Scientist: The target is a toxin-antitoxin system protein from the Terrabacteria group, possibly a single domain of it: MATTTVRVKTKTHQALRERAKERGESLTDTLDHLVEEDRRQRMIEGAQKAWAALREDPEAWAEWQAEMALWDSTSADGLEDESDVEW

The starting design is a nanobody: QVQLQESGGGLVQAGGSLRLSCAASGTNFGSSFMGWYRQAPGKERELVAGILTERVILYADSVKGRFTISRDNAKNTVYLQMNSLKPEDTAVYYCAVVELGPYNPEILGIYWGQGTQVTVSS

This is the structural model for those sequences.
């Protein structure tokens, strides 16, 4: 495992140690997890931007709603049993 | 379990083209934002292109006009066609999927693959 060292402010080091202790993990693993959380947040931001663009385009939004409604109808087709339960 | 498998990376001369593929399995991706992120040495991972629907597509400014994202819902696969490649495009490219609620932007899951190397030589 390749590793390196960095200088951190004393308060940051204390916060990292407390988080690592709380989670039962090494300081190195804590840093890896924080970096991964940041990467996940950036992916969320991208998805939120796309969602906003979807909602700002009435034709795209209508198409999306129709596809989601079709998906719900198709998923419900697996219900059978006795009855012709209407959807 | 959601799994993403990237392919199509490699070494190419500046001005050349590559096509990346990412096959997804393990869930229905119909309400997902799918895309490509890249990470060059010493840099943060950044969005390159993302697609929510065929009408809702995002591109980084640095790749507009050169890269095209598309998806094939029947194959649960997203593609990135990369044309007019530059040395600055050298990076590991990661496929990413953000699973969304169908009627609200609730995040249901976040996934990405192991990455594929793209190297563009002068």

Numbering runs sequentially along each chain, not by an antibody scheme. How does the nanobody sit?

Colleague: Every structure here is modeled, so each effect on binding is a prediction. The nanobody lies along a mostly helical surface. Its framework Y37 and W112, with A96, V98 and I110 of CDR3, surround target M43. From CDR2, L52 meets target A50, W51, L54 and W64, while R55 pairs with E59. Binder P102 and Y103 reach target M68, and CDR1 touches A47, W64 and W71. Each mutant is built on and compared with the reference, the best design so far.

Scientist: What happens with F33→M, G101→S, P102→V and N104→R?

Colleague: That mutant ranks far worse. Binder F33 covers target G46, A47 and A50, P102 rests on M68 with a backbone hydrogen bond to W64, and G101 and N104 graze W51. The mutant has no reliable placement to compare. Replacing both a glycine and a proline may reshape CDR3.

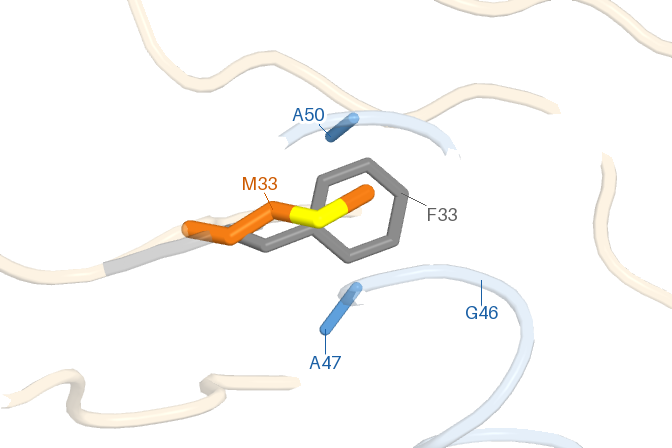
F33→M beside target G46, A47 and A50, with the old side chain gray, the new one orange and target residues blue. The close-ups each come from a single predicted structure, whose polar contacts are dashed; the text counts only contacts that most of the models share.

Scientist: And L52→P with A96→M?

Colleague: It scores far below the reference. Binder L52 spans the target's hydrophobic patch around W51 and W64, and A96 sits against M43. Proline could distort CDR2 and methionine could crowd M43, but the mutant's position is too uncertain to tell.

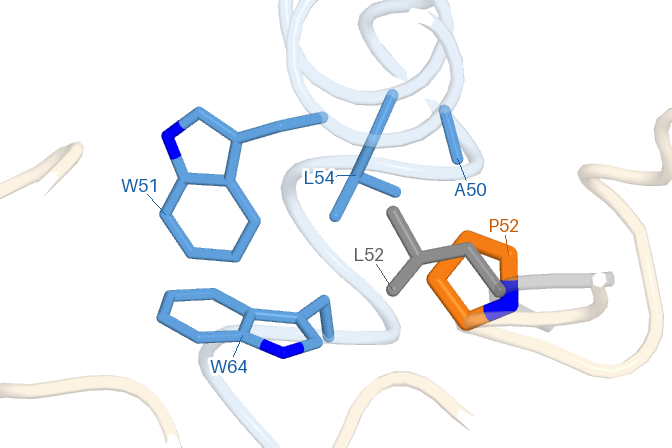
L52→P with target A50, W51, L54 and W64.

Scientist: What about S31→Y and F33→L?

Colleague: The pair ranks worse. Binder Y31 trades serine's contact with target W64 for M68 and a hydrogen bond to D72, while L33 keeps A47 and A50 but loses G46. Binder N73 gains a hydrogen bond to target E67, yet L52 leaves W51 and Y103 leaves M68. The new bonds apparently don't repay the lost packing.

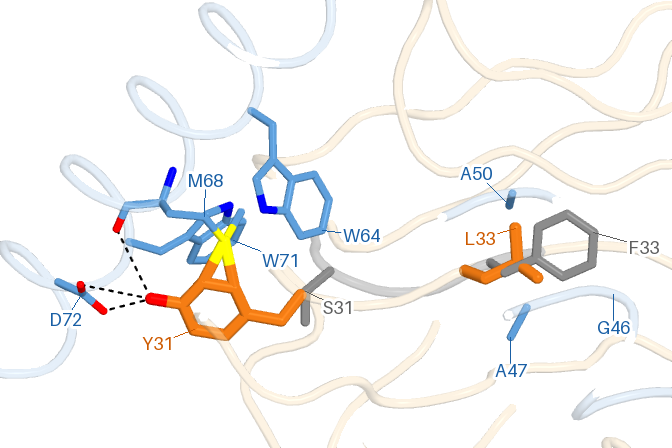
F33→L and S31→Y near target A47, A50, W64, M68 and D72.

Scientist: How do F33→Y, A96→I, V98→T and P102→L fare?

Colleague: They score below the reference. Binder Y33 and I96 keep the old contacts, and L102 adds target D72. However, the more polar T98 loses target M43, and binder R45 and L52 slip off R39 and W51. Thinner hydrophobic coverage is a plausible cause.

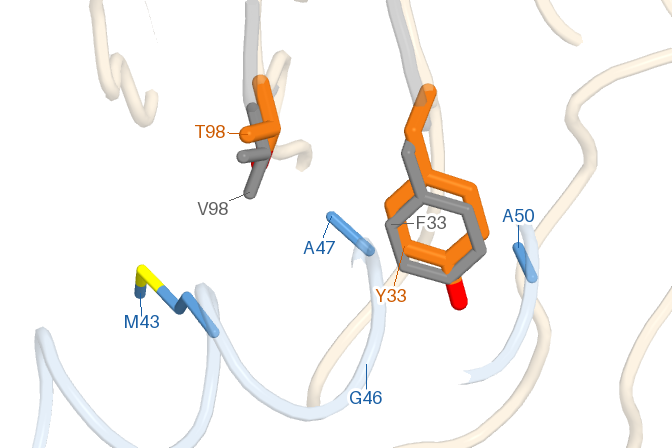
F33→Y and V98→T with target M43, G46, A47 and A50.

Scientist: Suppose F33→Y comes with T53→I.

Colleague: The ranking is about unchanged. Tyrosine covers the same small target residues as phenylalanine. Binder I53 keeps target W64 and adds L54 and A60, but that extra nonpolar contact brings no evident gain.

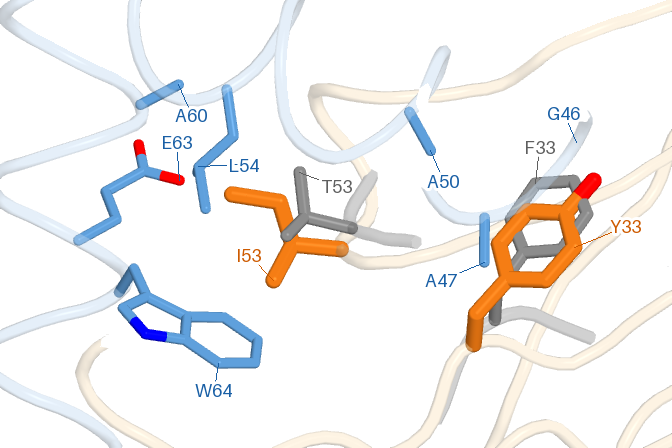
F33→Y and T53→I near target A47, A50, L54, A60 and W64.

Scientist: What do N104→T and I110→V do?

Colleague: This mutant ranks better and becomes the reference. Binder T104 only brushes target W51, as asparagine does, and V110 retains isoleucine's contacts with R40, M43 and I44. The contacts don't explain the gain, which could come from either replacement.

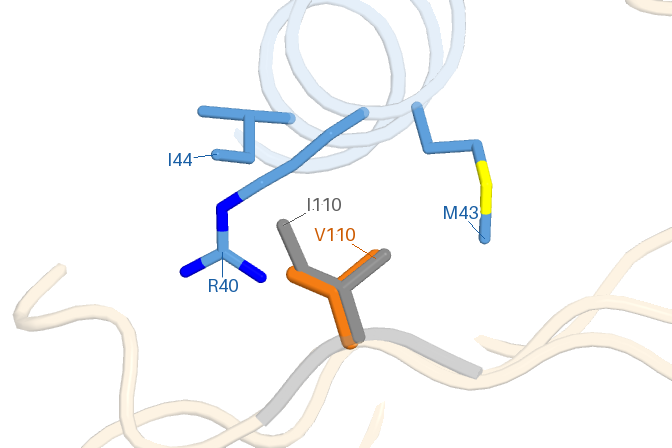
I110→V with target R40, M43 and I44.

Scientist: With those carried forward, what about L58→F and Y111→S?

Colleague: It scores about level, so the reference stays. Binder position 58 lies against target K49 and A50 either way, and position 111 hardly reaches M43. Both seem tolerant of these changes in size.

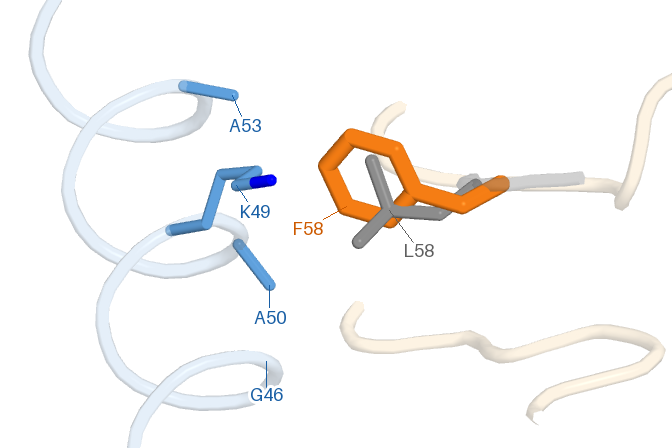
L58→F with target G46, K49, A50 and A53.

Scientist: And Y103→M with I107→R?

Colleague: That ranks far worse, with no dependable binding arrangement. In the reference, binder Y103 leans on target M68 and I107 on I44. Arginine might put a charge where a nonpolar partner suits, though its effect can't be separated from methionine's.

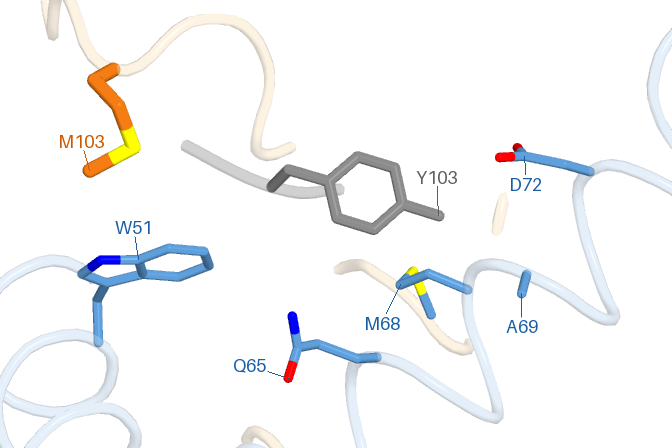
Y103→M, overlaid on the earlier design's pose, near target W51, M68 and D72.

Scientist: How about N28→L and V56→W?

Colleague: The mutant falls far below the reference. Binder N28 touches target W71, and V56 fits against A50, A53 and L54. Tryptophan may be too bulky there, but the new contacts can't be placed with confidence.

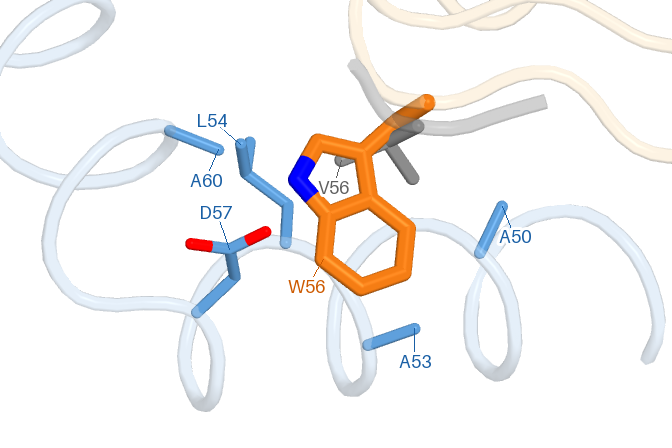
V56→W near target A50, A53 and L54.

Scientist: What comes of L52→I and Y103→H?

Colleague: A worse ranking. Binder I52, branched closer to the backbone, keeps target A50, W51 and L54 but misses W64. Binder H103 gives up target M68 and only skims W51. Either loss of hydrophobic contact could matter.

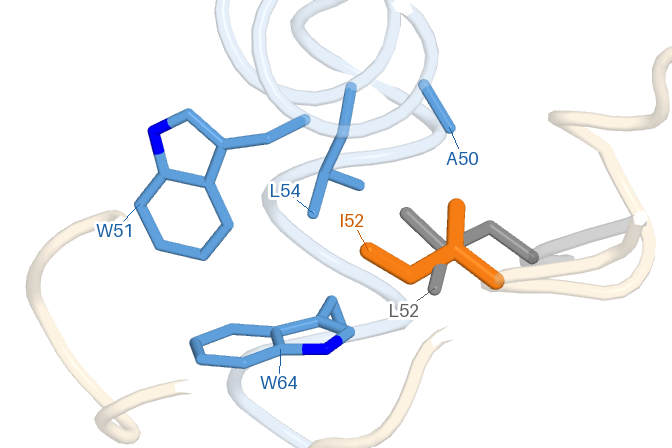
L52→I with target A50, W51, L54 and W64.

Scientist: And R55→E with Y103→W?

Colleague: This scores below the reference. Binder R55 forms salt bridges with target E59 and E63, whereas glutamate loses them and scarcely meets D57 and A60. Like charges probably suit that acidic patch poorly. Binder W103 also exchanges target M68 for D72, so the cause may be shared.

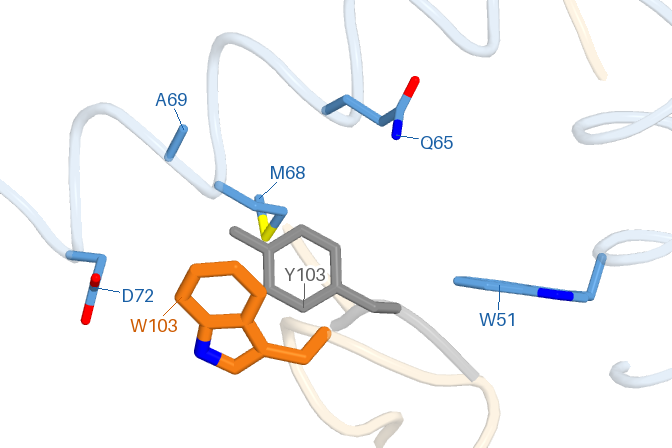
Y103→W near target W51, M68 and D72.

Scientist: What about F33→I, L58→I, Y103→S and I107→L?

Colleague: Together they rank far worse. The original residues meet target A47, K49, M68 and I44, respectively, among others. Reshaping so much of the interface at once may spoil the fit, but no trustworthy pose emerges to show how.

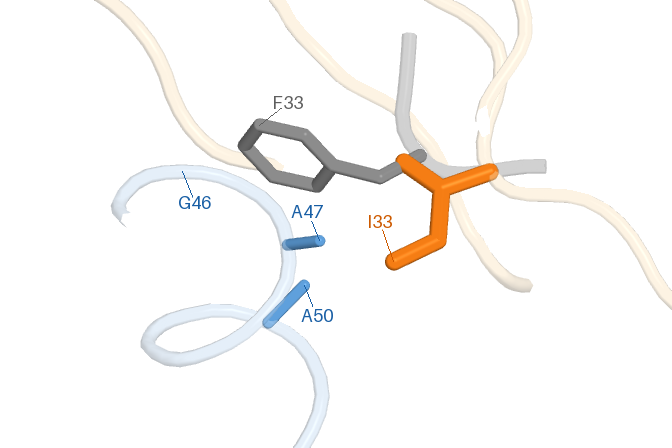
F33→I with target G46, A47 and A50.

Scientist: How does G30→R with V110→A compare?

Colleague: It scores above the reference and takes its place. Binder G30 barely reaches the target, while R30 lies against W71 and forms a salt bridge with D72. Binder A110 loses target I44 but keeps R40 and M43, adding a backbone hydrogen bond to R40. Binder Y37 also gains a hydrogen bond to M43's backbone. Alanine may allow a closer approach, though arginine could contribute too.

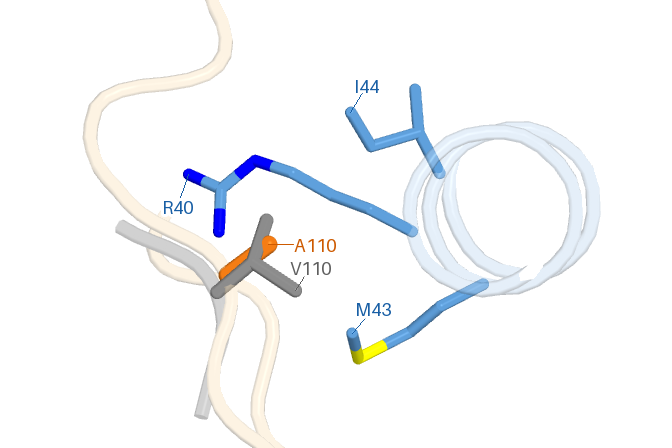
V110→A with target R40, M43 and I44.

Scientist: From there, what do F33→Y and Y103→D give?

Colleague: Much the same ranking, so neither is kept. Binder Y33 again preserves the old contacts. D103 loses tyrosine's contact with target M68 and its hydrogen bond to D72, while binder W112 gains a hydrogen bond to E36. Tyrosine at 103 therefore seems dispensable, at least in this combination.

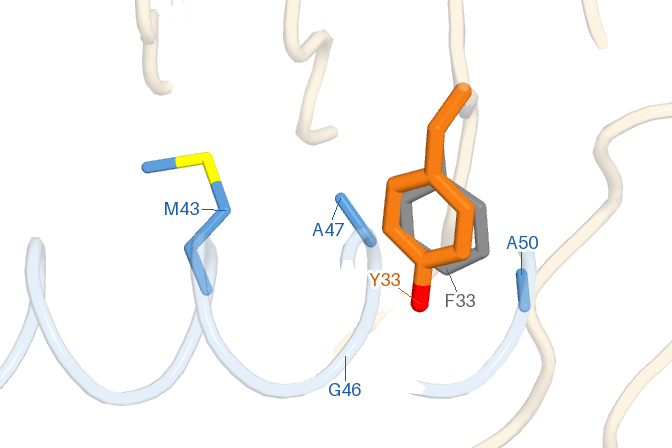
F33→Y with target M43, G46, A47 and A50.

Scientist: And S31→R, Y103→R, P105→M and A110→P?

Colleague: The combination ranks far worse. Binder R31 adds target M68, and M105 adds A47 and Q48. But R103 loses M68 and D72, and P110 lacks alanine's backbone hydrogen bond to R40. Binder R30 switches its salt bridge from target D72 to E67, while R45 and L52 lose R39 and W51. The disturbance is too widespread to pin on one replacement.

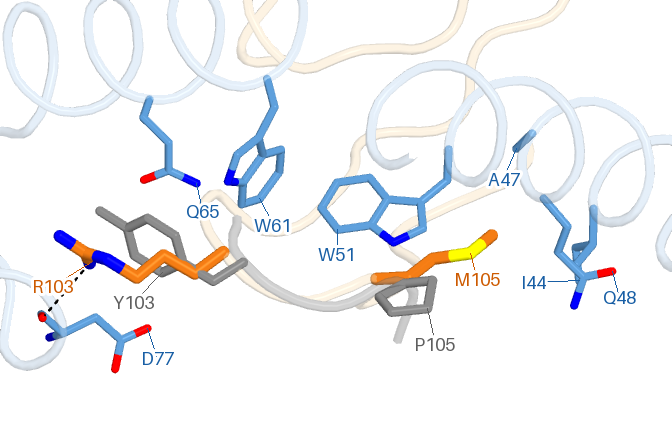
Y103→R and P105→M near target A47, Q48, W51 and W61.

Scientist: What about L100→E and G101→K?

Colleague: They score below the reference. Both binder positions start with only glancing contact to target W51. E100 now rests against it and hydrogen-bonds to it, while K101 stays peripheral. Binder A110 gains target I44 and W112 bonds to E36, but the R30–D72 salt bridge, the Y37–M43 hydrogen bond and the L58–K49 contact disappear. Those losses may outweigh the gains.

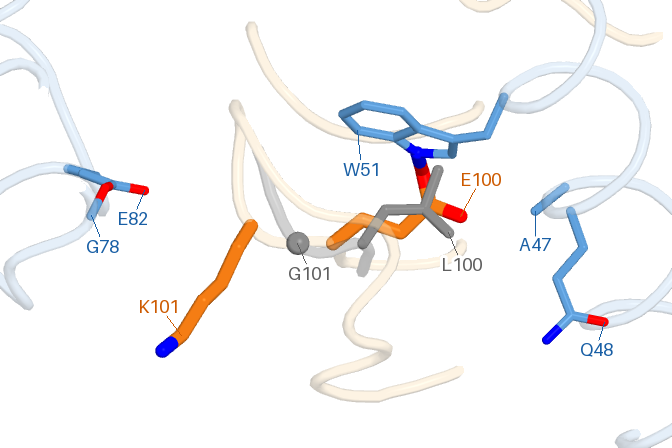
L100→E and G101→K near target A47, Q48 and W51.

Scientist: How do P105→Y and A110→L fare?

Colleague: This mutant ranks worse. Binder Y105 extends from target W51 to A47 and Q48, and L110 reaches I44 but loses the backbone hydrogen bond to R40. Binder R55 gains contact with target E63 and drops a salt bridge to D57. Added bulk may hold CDR3 less favorably against the helix.

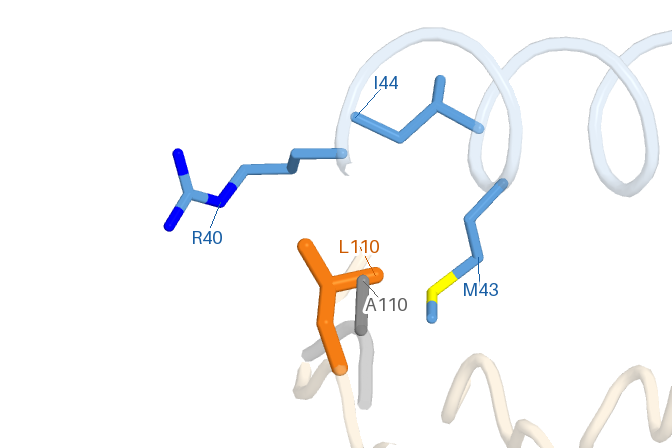
A110→L with target R40, M43 and I44.

Scientist: And R30→N, F33→R, M34→L and P105→G?

Colleague: It ranks better, making it the new reference. Binder N30 keeps target W71 without the D72 salt bridge, R33 retains only A47, and G105 just grazes W51. Position 34 has no consistent target contact either way. Elsewhere, binder E44 gains a salt bridge with target R39, I107 reaches Q48 and R55 touches E63, while the Y37–M43 hydrogen bond, R55–D57 salt bridge and L58–K49 contact go. The replaced residues make fewer contacts, so their own interactions don't explain the gain. The interface may be settling differently.

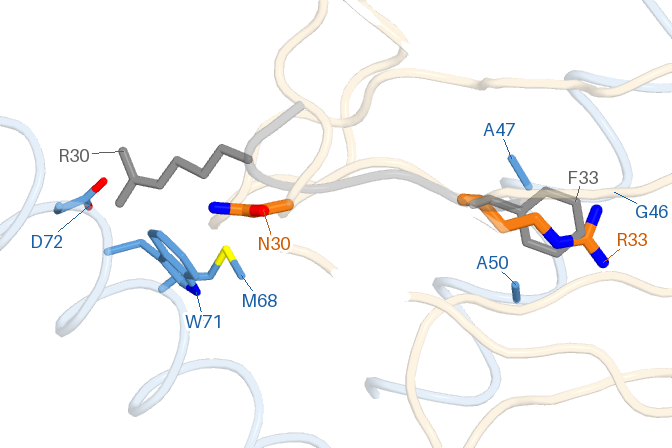
R30→N and F33→R near target A47, A50, W71 and D72.

Scientist: Which design comes out best overall?

Colleague: That last mutant, which ranks far better than the start and has a confidently predicted interface. Relative to the start, it carries G30→N, F33→R, M34→L, N104→T, P105→G and I110→A: QVQLQESGGGLVQAGGSLRLSCAASGTNFNSSRLGWYRQAPGKERELVAGILTERVILYADSVKGRFTISRDNAKNTVYLQMNSLKPEDTAVYYCAVVELGPYTGEILGAYWGQGTQVTVSS

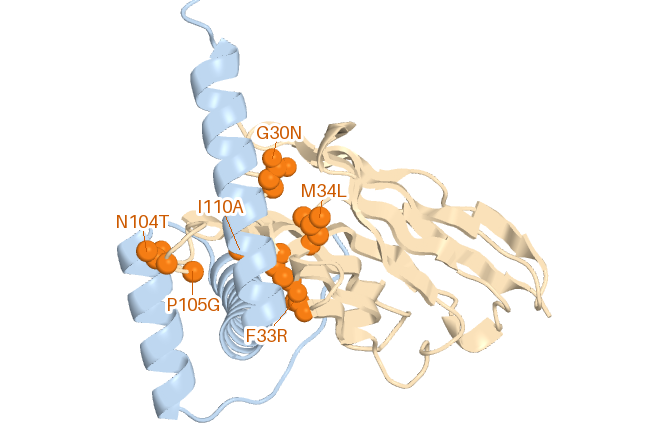
The whole final complex, with the target pale blue, the binder pale orange and side chains differing from the start as orange spheres.

Scientist: So what does this target want from a binder?

Colleague: The predictions favor close, largely nonpolar coverage of its helices. Binder Y37, A96, V98, A110 and W112 enclose target M43, and I107 covers I44. Leucine at 52 spans target A50, W51, L54 and W64, with a compact V56 alongside, while P102 and Y103 meet M68. Complementary charges flank that core: binder E44 faces target R39 and R42, and R55 faces E59 and E63.

Small side chains look preferable at binder positions 105 and 110. Position 33 needn't be aromatic, and a salt bridge from position 30 is optional. The predictions argue against an acid at 55, proline at 52 or 110, bulk at 56, a charge at 107, and changes that pull L52 off target W51. These preferences are inferences, since every mutant combines replacements, and extra contacts alone don't ensure stronger predicted binding.